# Side-chain swaps in an antibody against barrier-to-autointegration factor 1

Barrier-to-autointegration factor 1 is a small DNA-binding protein found in animals. The site considered here includes its N-terminal tail and a largely helical surface that mixes acidic and hydrophobic side chains.

Target sequence: MSGMSEKFKNFVAESMGDKDATELPGIGSMLAERLTEAGFEKAYHVLGQFLVFGKDEDLFVMWLTESFQASFGQALDCYDCLYRWCDLFL

Starting antibody Fv: VH: QITLKESGPTLVKPTQTLTLTCTVSGFSLADYHVNWIRQPPGKALEWLGVILTRSGTHYNAAFMSRLTITKDNSKNQVVLTMNNMDPVDTATYYCARLYYYDDSVRLDYWGQGTLVTVSS VL: DIQMTQSPSSLSASVGDRVTITCKASQDISDAVAWYQQKPGKAPKLLIYDASKLQTGVPDRFSGSGYGTDFTFTISSLQPEDIATYFCQQDLLVPFTFGQGTKLEIK

A model of the two together, with the target as the first chain:
Amino acid sequence: MSGMSEKFKNFVAESMGDKDATELPGIGSMLAERLTEAGFEKAYHVLGQFLVFGKDEDLFVMWLTESFQASFGQALDCYDCLYRWCDLFL
Amino acid sequence: QITLKESGPTLVKPTQTLTLTCTVSGFSLADYHVNWIRQPPGKALEWLGVILTRSGTHYNAAFMSRLTITKDNSKNQVVLTMNNMDPVDTATYYCARLYYYDDSVRLDYWGQGTLVTVSS
Amino acid sequence: DIQMTQSPSSLSASVGDRVTITCKASQDISDAVAWYQQKPGKAPKLLIYDASKLQTGVPDRFSGSGYGTDFTFTISSLQPEDIATYFCQQDLLVPFTFGQGTKLEIK
């Protein structure tokens, strides 16, 4: 079974630029709205928090689920994408 | 073919530490998370915890003071350690793979389970 | 923790019958429900995920529906091999939690 969605492949294929948070895998419109209300409108804002956590899986997943009501699956998908993006571009 | 198999002792005395090993085949522990779940005889399944692809862990709060999950990707092994066992911990213990792609989560493959009895 | 309340606890039905099992979540979990079949002495087998999606290799007589808090699992035409206990499970948040199960017997 494929491990990567088209959304995932598209995100890691290039630099992040000023893409909206909704372009991250796992972040749909409702989660993006909650993130935007807290100042995390752009994908690079979410990346920033990921980096502040030192790419820690537990902390990032807990942050999305507890602070923004992300599902466990949404948080895992987003984490994995950001980790892979950092491997490729940083 | 995807498989998971639990191994370890089937009888443990109260206060002892349980160590179970889940050996996986047909997928990489770098790509999928592995959960531990138990089922006391005649009762509902209880989720114990998960180890994530980058070795982060989440534990059920009811067990977290005595529960540790570790893994070795090169050996295809996930290890559950549970301290201070009590007769109420008698259960069949399962490991299960968590599929998590495409904003979808499911425990899609389970080991056969191993019954662990805790008695004097 | 999210509680999953499943009903009935047991039921008997004849081959060919339509079987319905329900599950209620203690909070809105959108479609984050899975259904499992467990035969005696065996591990659970995933049948339905995301409330209504059929796992690969599962016969289409099994189906699921629901959103929010109320979920239904259906076997459209019961077969002899469907004797098992059936469980719902939420996967919105950890700890994942399971219903108490429904023991299905053939009359």
């Amino acid at each position: 079974m494929s491990g990567m969605s088209e959304k995932f492949k598209n995100f890691v294929a290039e630099s992040m630029g000023d893409k909206d948070a909704t372009e991250l895998p796992g972040i749909g419109s409702m989660l993006a709205e909650r993130l935007t209300e807290a100042g995390f409108e752009k994908a690079y804002h979410v990346l920033g928090q990921f980096l502040v956590f030192g790419k820690d899986e537990d902390l990032f997943v807990m942050w999305l689920t507890e602070s923004f009501q992300a599902s466990f699956g949404q948080a895992l998908d987003c984490y994995d994408c950001l980790y892979r993006w950092c491997d490729l571009f940083l | 073919q995807i498989t998971l198999k639990e191994s370890g002792p089937t009888l443990v005395k109260p206060t002892q530490t349980l160590t179970l090993t889940c050996t996986v085949s047909g997928f990489s522990l770098a790509d999928y998370h592995v959960n531990w779940i138990r089922q006391p005889p005649g009762k509902a399944l209880e989720w114990l915890g998960v180890i994530l692809t980058r070795s982060g862990t989440h534990y059920n709060a009811a067990f977290m003071s005595r529960l540790t999950i570790t893994k070795d990707n090169s050996k295809n092994q996930v290890v559950l350690t549970m301290n201070n066992m009590d007769p109420v911990d008698t259960a069949t213990y399962y490991c299960a793979r968590l599929y998590y792609y495409d904003d979808s989560v499911r425990l899609d493959y389970w080991g056969q389970g191993t019954l662990v009895t805790v008695s004097s | 923790d999210i509680q999953m309340t499943q009903s009935p606890s047991s039921l008997s039905a004849s081959v060919g019958d339509r079987v319905t099992i329900t599950c209620k979540a203690s909070q809105d979990i959108s479609d984050a429900v899975a259904w499992y079949q467990q035969k005696p002495g065996k591990a659970p087998k995933l049948l339905i995920y995301d409330a209504s999606k059929l796992q690969t290799g599962v016969p289409d007589r099994f189906s699921g529906s629901g959103y929010g808090t109320d979920f239904t699992f259906t076997i459209s035409s019961l077969q002899p091999e469907d004797i098992a206990t059936y469980f719902c499970q939420q996967d919105l948040l950890v700890p994942f939690t399971f219903g108490q199960g429904t023991k299905l017997e053939i009359k």

All structures and binding effects described here come from computation, not from experiment. Each step makes one swap in the parent, meaning the best design so far. Residues are numbered sequentially along each chain, not by an antibody scheme.

## Step 1: Heavy-chain arginine 54 to alanine

Problem: What happens when this long CDR-H2 side chain becomes a methyl group?

Solution: Predicted binding is far weaker, so the parent stays. Arg54 rests against target Tyr79 and Tyr83, and its backbone hydrogen-bonds to target Glu57. The alanine variant cannot be placed reliably, so lost contact with the tyrosines is only a plausible cause.

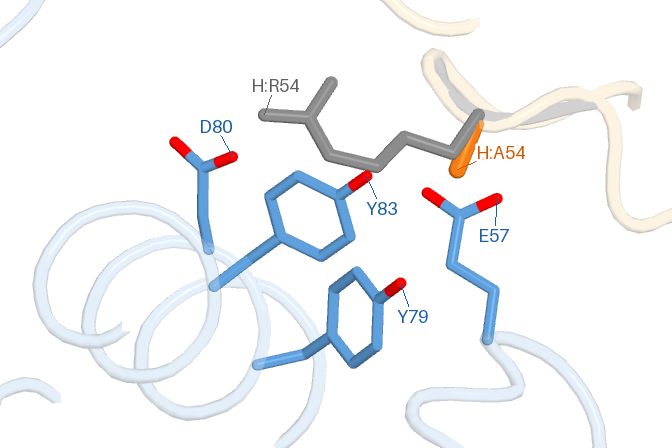
Heavy-chain arginine 54 (gray) to alanine (orange), overlaid on the parent's pose, with target Glu57, Tyr79, Asp80 and Tyr83 in blue. These views use one predicted model apiece and draw its polar contacts as dashes; the description keeps to bonds found in a majority of the models.

## Step 2: Heavy-chain histidine 58 to phenylalanine

Problem: How does a nonpolar ring compare with a polar one here in CDR-H2?

Solution: The modelled interface improves greatly, and this variant becomes the parent. His58 touches target Val61 and Phe72; Phe58 keeps both and also reaches target Asp58. A larger, greasier ring probably suits the hydrophobic valine and phenylalanine better.

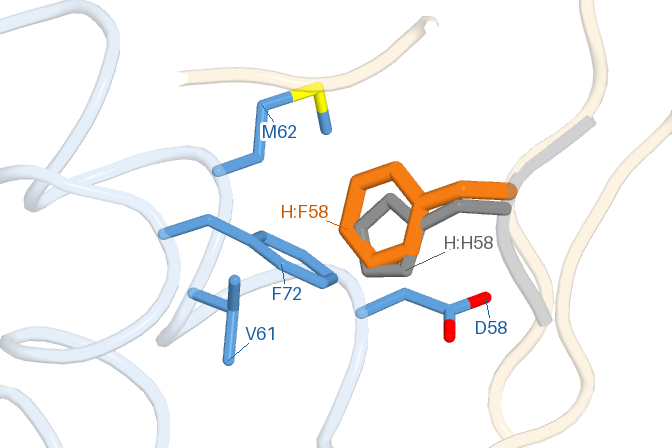
Heavy-chain histidine 58 to phenylalanine, with target Asp58, Val61, Met62 and Phe72.

## Step 3: Light-chain phenylalanine 96 to serine

Problem: What does a small polar residue do at this CDR-L3 position?

Solution: The variant is much less likely to bind, by the model, and is dropped. Phe96 lies against target Phe72, whereas serine finds no lasting partner. Light-chain Leu93 also loses target Thr65, suggesting that the ring helps seat the loop.

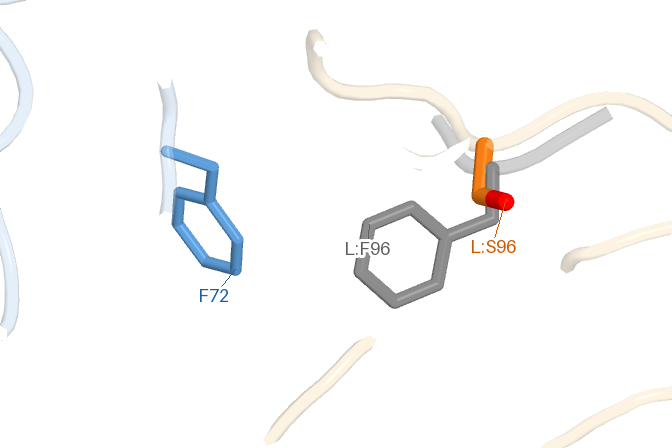
Light-chain phenylalanine 96 to serine, with target Phe72.

## Step 4: Heavy-chain arginine 54 to valine

Problem: How does a short, branched side chain fare in CDR-H2?

Solution: The predicted effect is negative, and arginine stays. Valine still touches target Tyr79 and Tyr83, but lacks the salt bridge that arginine makes to target Asp80 in this parent. The pose shifts, and heavy-chain residues 53 to 56 lose their hydrogen bonds to target Glu57. New bonds to target Asp80 and Arg84 apparently do not compensate.

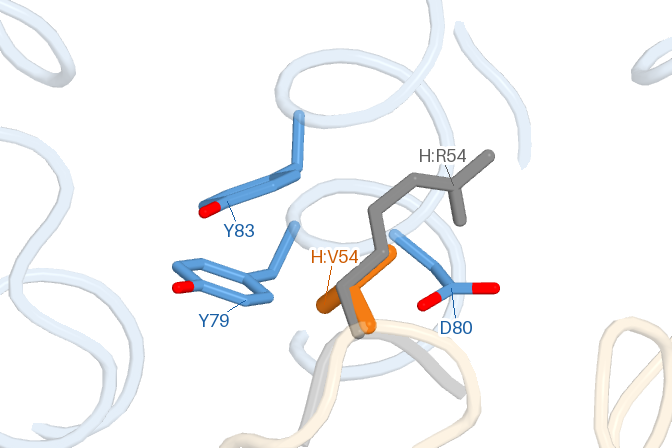
Heavy-chain arginine 54 to valine, with the parent overlaid on the new pose beside target Tyr79, Asp80 and Tyr83.

## Step 5: Heavy-chain aspartate 31 to serine

Problem: What follows from removing this CDR-H1 charge?

Solution: Predicted binding is about the same, so the parent is kept. Asp31 only grazes target Met1, and serine makes no consistent contact, so there seems little to lose. Heavy-chain Phe58 picks up target Met62 without evident benefit.

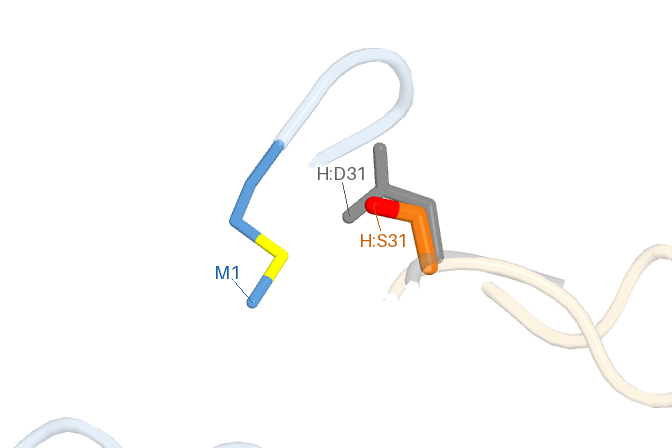
Heavy-chain aspartate 31 to serine, with target Met1.

## Step 6: Heavy-chain serine 55 to glutamate

Problem: How does CDR-H2 respond to an added negative charge?

Solution: The predicted effect is neutral, and serine remains. Both residues hydrogen-bond to target Glu57 through their backbone, which may explain why the side chain matters little.

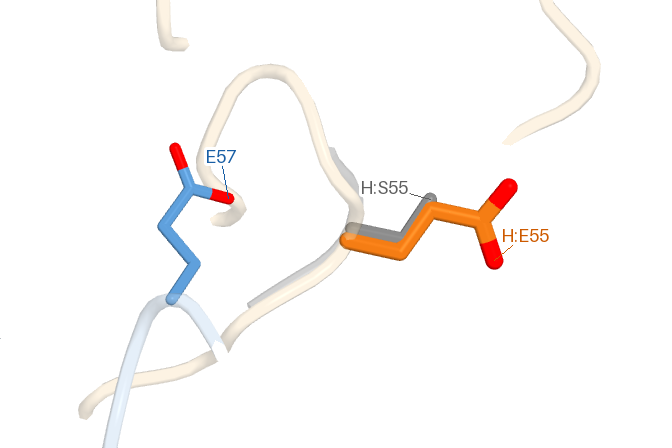
Heavy-chain serine 55 to glutamate, with target Glu57.

## Step 7: Heavy-chain tyrosine 101 to tryptophan

Problem: What does a bigger aromatic group do in CDR-H3?

Solution: The variant is level with the parent by the score and is set aside. Tyr101 touches target Gly3, and tryptophan adds target Met4. Extra contact with the tail does not seem sufficient by itself.

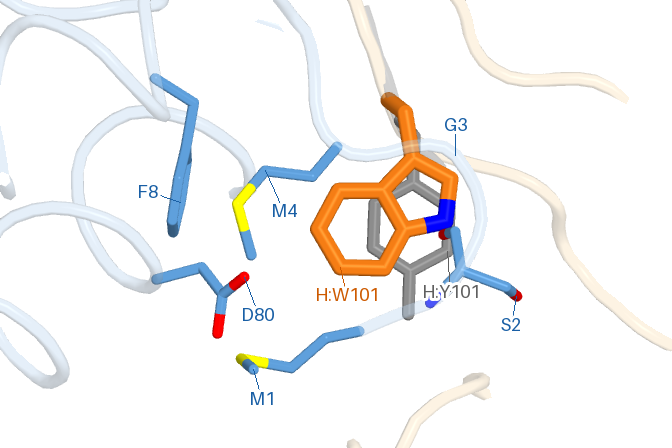
Heavy-chain tyrosine 101 to tryptophan, with target Met1 to Met4, Phe8 and Asp80.

## Step 8: Heavy-chain arginine 54 to phenylalanine

Problem: What if an aromatic ring faces the target's tyrosines?

Solution: The modelled interface deteriorates, so the parent stands. Phenylalanine keeps the backbone bond to target Glu57 and lies against that residue, Tyr79 and Tyr83. However, the salt bridge to target Asp80 disappears, as does a hydrogen bond from heavy-chain Asp103 to target Gly26. Bulk apparently cannot replace a polar tip.

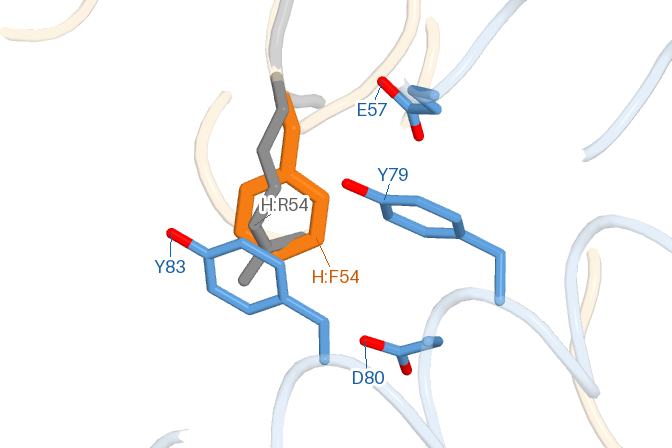
Heavy-chain arginine 54 to phenylalanine, with target Glu57, Tyr79, Asp80 and Tyr83.

## Step 9: Heavy-chain leucine 52 to valine

Problem: What comes of shortening this hydrophobic CDR-H2 residue?

Solution: Predicted binding is much weaker, and leucine is retained. Either residue contacts target Glu57 and Leu76, but with valine, heavy-chain Thr53 and Arg54 lose their hydrogen bonds to Glu57, and Arg54 leaves target Tyr79. Contacts gained elsewhere do not offset this. Leucine's length probably holds the loop in position.

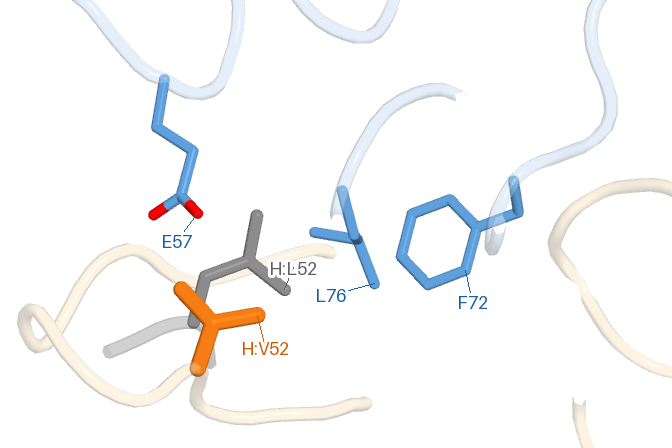
Heavy-chain leucine 52 to valine, with target Glu57, Phe72 and Leu76.

## Step 10: Heavy-chain tyrosine 32 to histidine

Problem: How does a smaller ring fare in CDR-H1?

Solution: This variant is more likely to bind, by the model, and becomes the parent. Tyr32 has no stable target contact, while His32 meets target Ser2. Heavy-chain Phe58, Tyr100 and Tyr101 also gain target Met62, Met1 and Met4, respectively. The smaller ring may let the antibody settle closer.

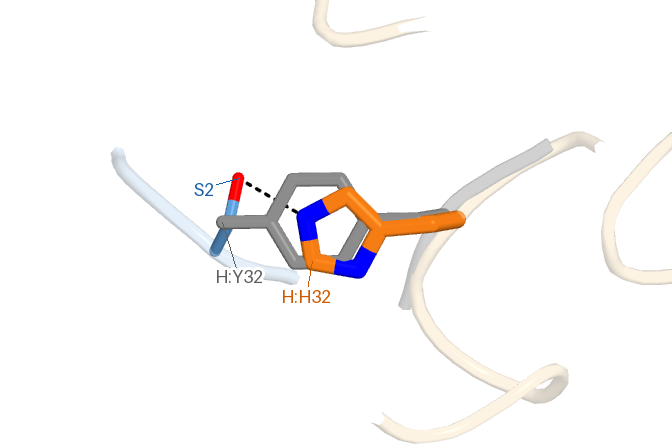
Heavy-chain tyrosine 32 to histidine, with target Ser2.

## Step 11: Heavy-chain aspartate 31 to arginine

Problem: What does reversing this CDR-H1 charge do?

Solution: Predicted binding hardly moves, and aspartate stays. Both residues merely brush target Met1 and Ser2, so neither charge appears to find a useful partner.

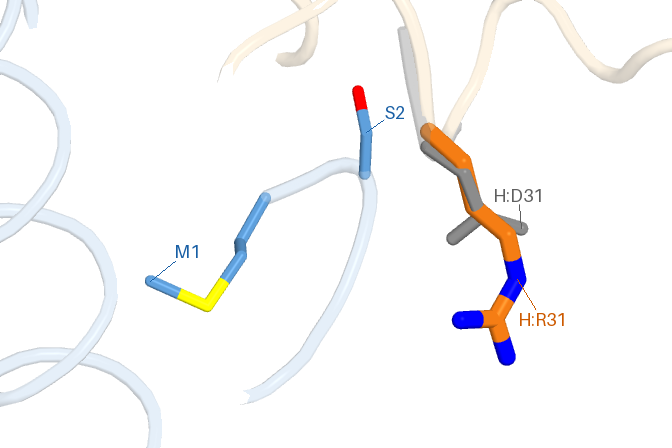
Heavy-chain aspartate 31 to arginine, with target Met1 and Ser2.

## Step 12: Light-chain leucine 93 to methionine

Problem: How does a more flexible hydrophobic residue behave in CDR-L3?

Solution: By the score it is a tie, leaving the parent in place. Leucine sits against target Thr65; methionine gives that up and skims target Phe72. The Thr65 contact therefore looks dispensable.

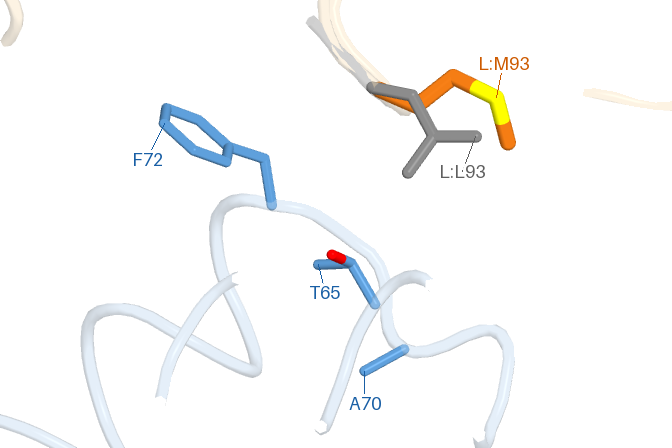
Light-chain leucine 93 to methionine, with target Thr65, Ala70 and Phe72.

## Step 13: Heavy-chain tyrosine 100 to leucine

Problem: What happens when an aliphatic side chain replaces this CDR-H3 ring?

Solution: The predicted effect is positive, and the swap is carried forward. Tyr100 touches target Met1, Leu76 and Asp80, hydrogen-bonding to the last. Leucine instead nestles against target Gly73 and Leu76, and a closer hydrophobic fit may outweigh the lost bond.

The loop also adjusts. Heavy-chain Asp103 loses its bond to target Gly26 and comes against target Asp77. Heavy-chain Asp102 loses its backbone bond to Asp77 and brings its own negative charge near that acid, a possible cost.

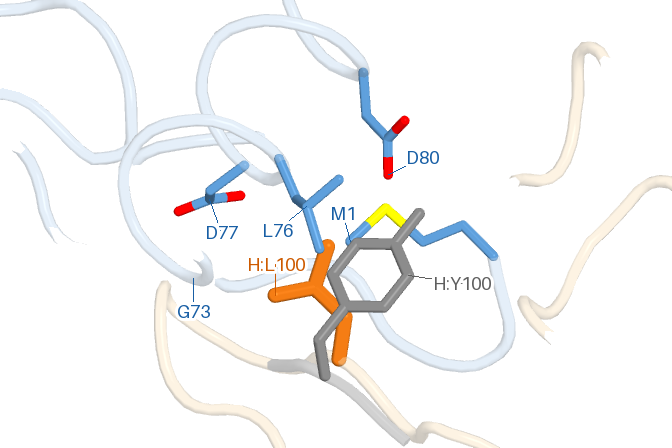
Heavy-chain tyrosine 100 to leucine, with target Met1, Gly73, Leu76, Asp77 and Asp80.

## Step 14: Heavy-chain arginine 54 to glutamine

Problem: How does an uncharged polar side chain compare?

Solution: The model finds binding about equally likely, and arginine remains. In this parent, Arg54 hydrogen-bonds to target Tyr83 and no longer pairs with target Asp80. Glutamine reproduces that bond, the backbone bond to target Glu57 and the surrounding packing. Reach and polarity seem to matter more than charge here.

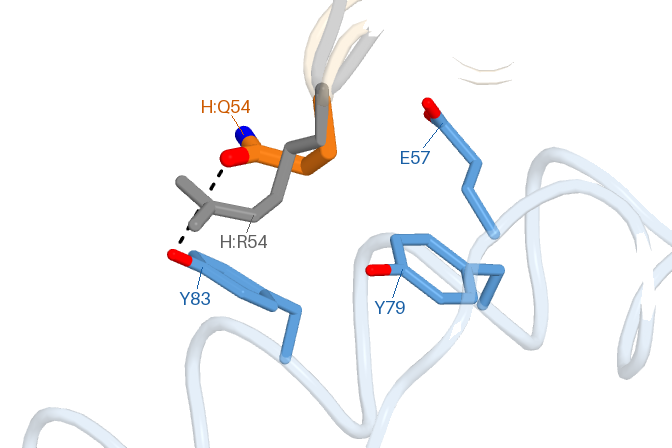
Heavy-chain arginine 54 to glutamine, with target Glu57, Tyr79 and Tyr83.

## Step 15: Heavy-chain aspartate 31 to alanine

Problem: What if this CDR-H1 position carries just a methyl group?

Solution: The modelled interface is about as good as before, and the parent is unchanged. Asp31 now shares a backbone-to-backbone hydrogen bond with target Met1, whereas alanine simply leans on Met1. The exchange appears to cost little.

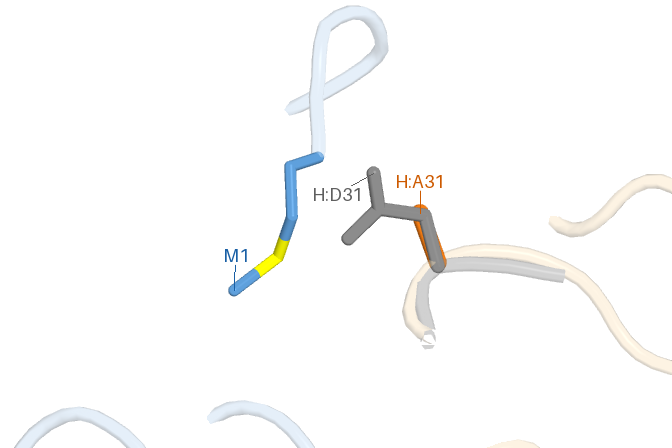
Heavy-chain aspartate 31 to alanine, with target Met1.

## Step 16: Heavy-chain arginine 54 to valine

Problem: How does this swap fare with heavy-chain His32 and Leu100 in place?

Solution: It is inferior by the score and is discarded. This time valine keeps the backbone bond to target Glu57, along with contact to target Tyr79 and Tyr83. It cannot hydrogen-bond to Tyr83, though, and heavy-chain Asp103 loses its packing against target Asp77. The missing polar tip is again a likely cause.

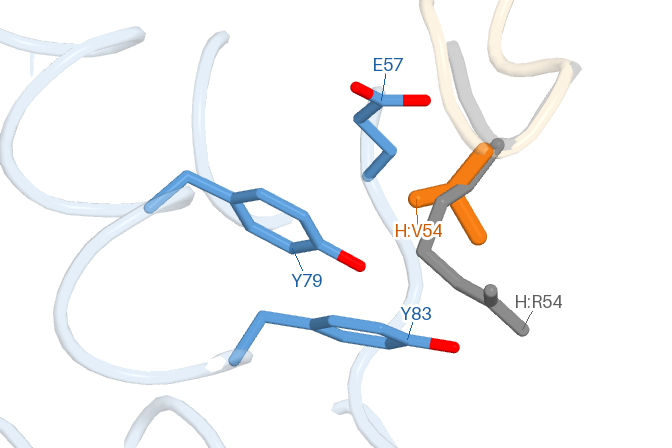
Heavy-chain arginine 54 to valine, with target Glu57, Tyr79 and Tyr83.

## Step 17: Heavy-chain leucine 98 to methionine

Problem: What does an unbranched side chain do at this CDR-H3 position?

Solution: Predicted binding is essentially unchanged, so leucine stays. Both residues contact target Phe72 and seem to cover it comparably. Heavy-chain Val50 gains contact with Phe72, and the heavy-chain Thr57 backbone bonds to target Asp58, with no clear benefit.

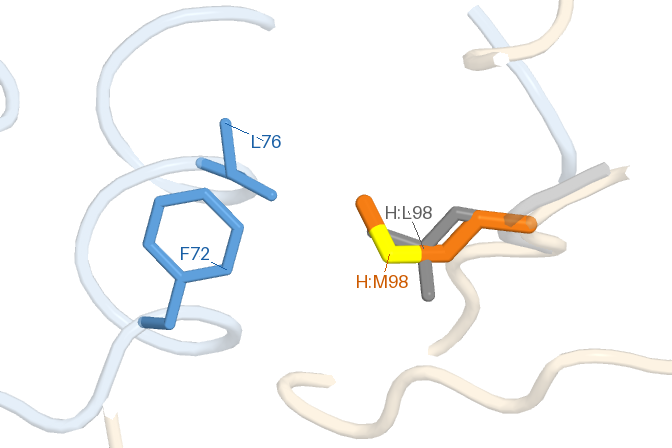
Heavy-chain leucine 98 to methionine, with target Phe72 and Leu76.

## The resulting design

The best design carries three heavy-chain swaps: histidine 58 to phenylalanine, tyrosine 32 to histidine and tyrosine 100 to leucine. Its predicted binding is far stronger than that of the start, and its interface is modelled with confidence.

Final sequence: VH: QITLKESGPTLVKPTQTLTLTCTVSGFSLADHHVNWIRQPPGKALEWLGVILTRSGTFYNAAFMSRLTITKDNSKNQVVLTMNNMDPVDTATYYCARLYLYDDSVRLDYWGQGTLVTVSS VL: DIQMTQSPSSLSASVGDRVTITCKASQDISDAVAWYQQKPGKAPKLLIYDASKLQTGVPDRFSGSGYGTDFTFTISSLQPEDIATYFCQQDLLVPFTFGQGTKLEIK

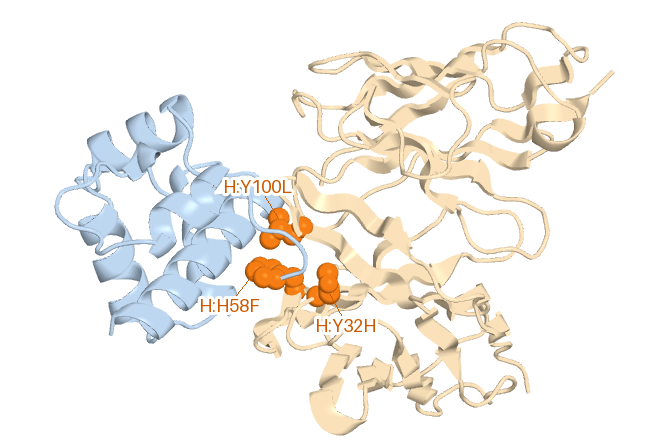
The final complex, with the target pale blue, the antibody pale orange and the swapped side chains as orange spheres.

## What this target wants from a binder

The predictions favor hydrophobic cover around target Phe72 and Leu76. Phenylalanines at heavy-chain 58 and light-chain 96 suit the first, while leucines at heavy-chain 52 and 100 suit the second.

They also favor a CDR-H2 backbone that hydrogen-bonds to target Glu57, with a long polar residue, arginine or glutamine, at heavy-chain 54 beside target Tyr79 and Tyr83. Near the target's tail, histidine is preferred to tyrosine at heavy-chain 32.

Heavy-chain 31, 55, 98 and 101 and light-chain 93 tolerate the swaps tried. The changes to avoid, by the model, are shortening heavy-chain Leu52, replacing light-chain Phe96 with a small polar residue, and putting a nonpolar side chain at heavy-chain 54.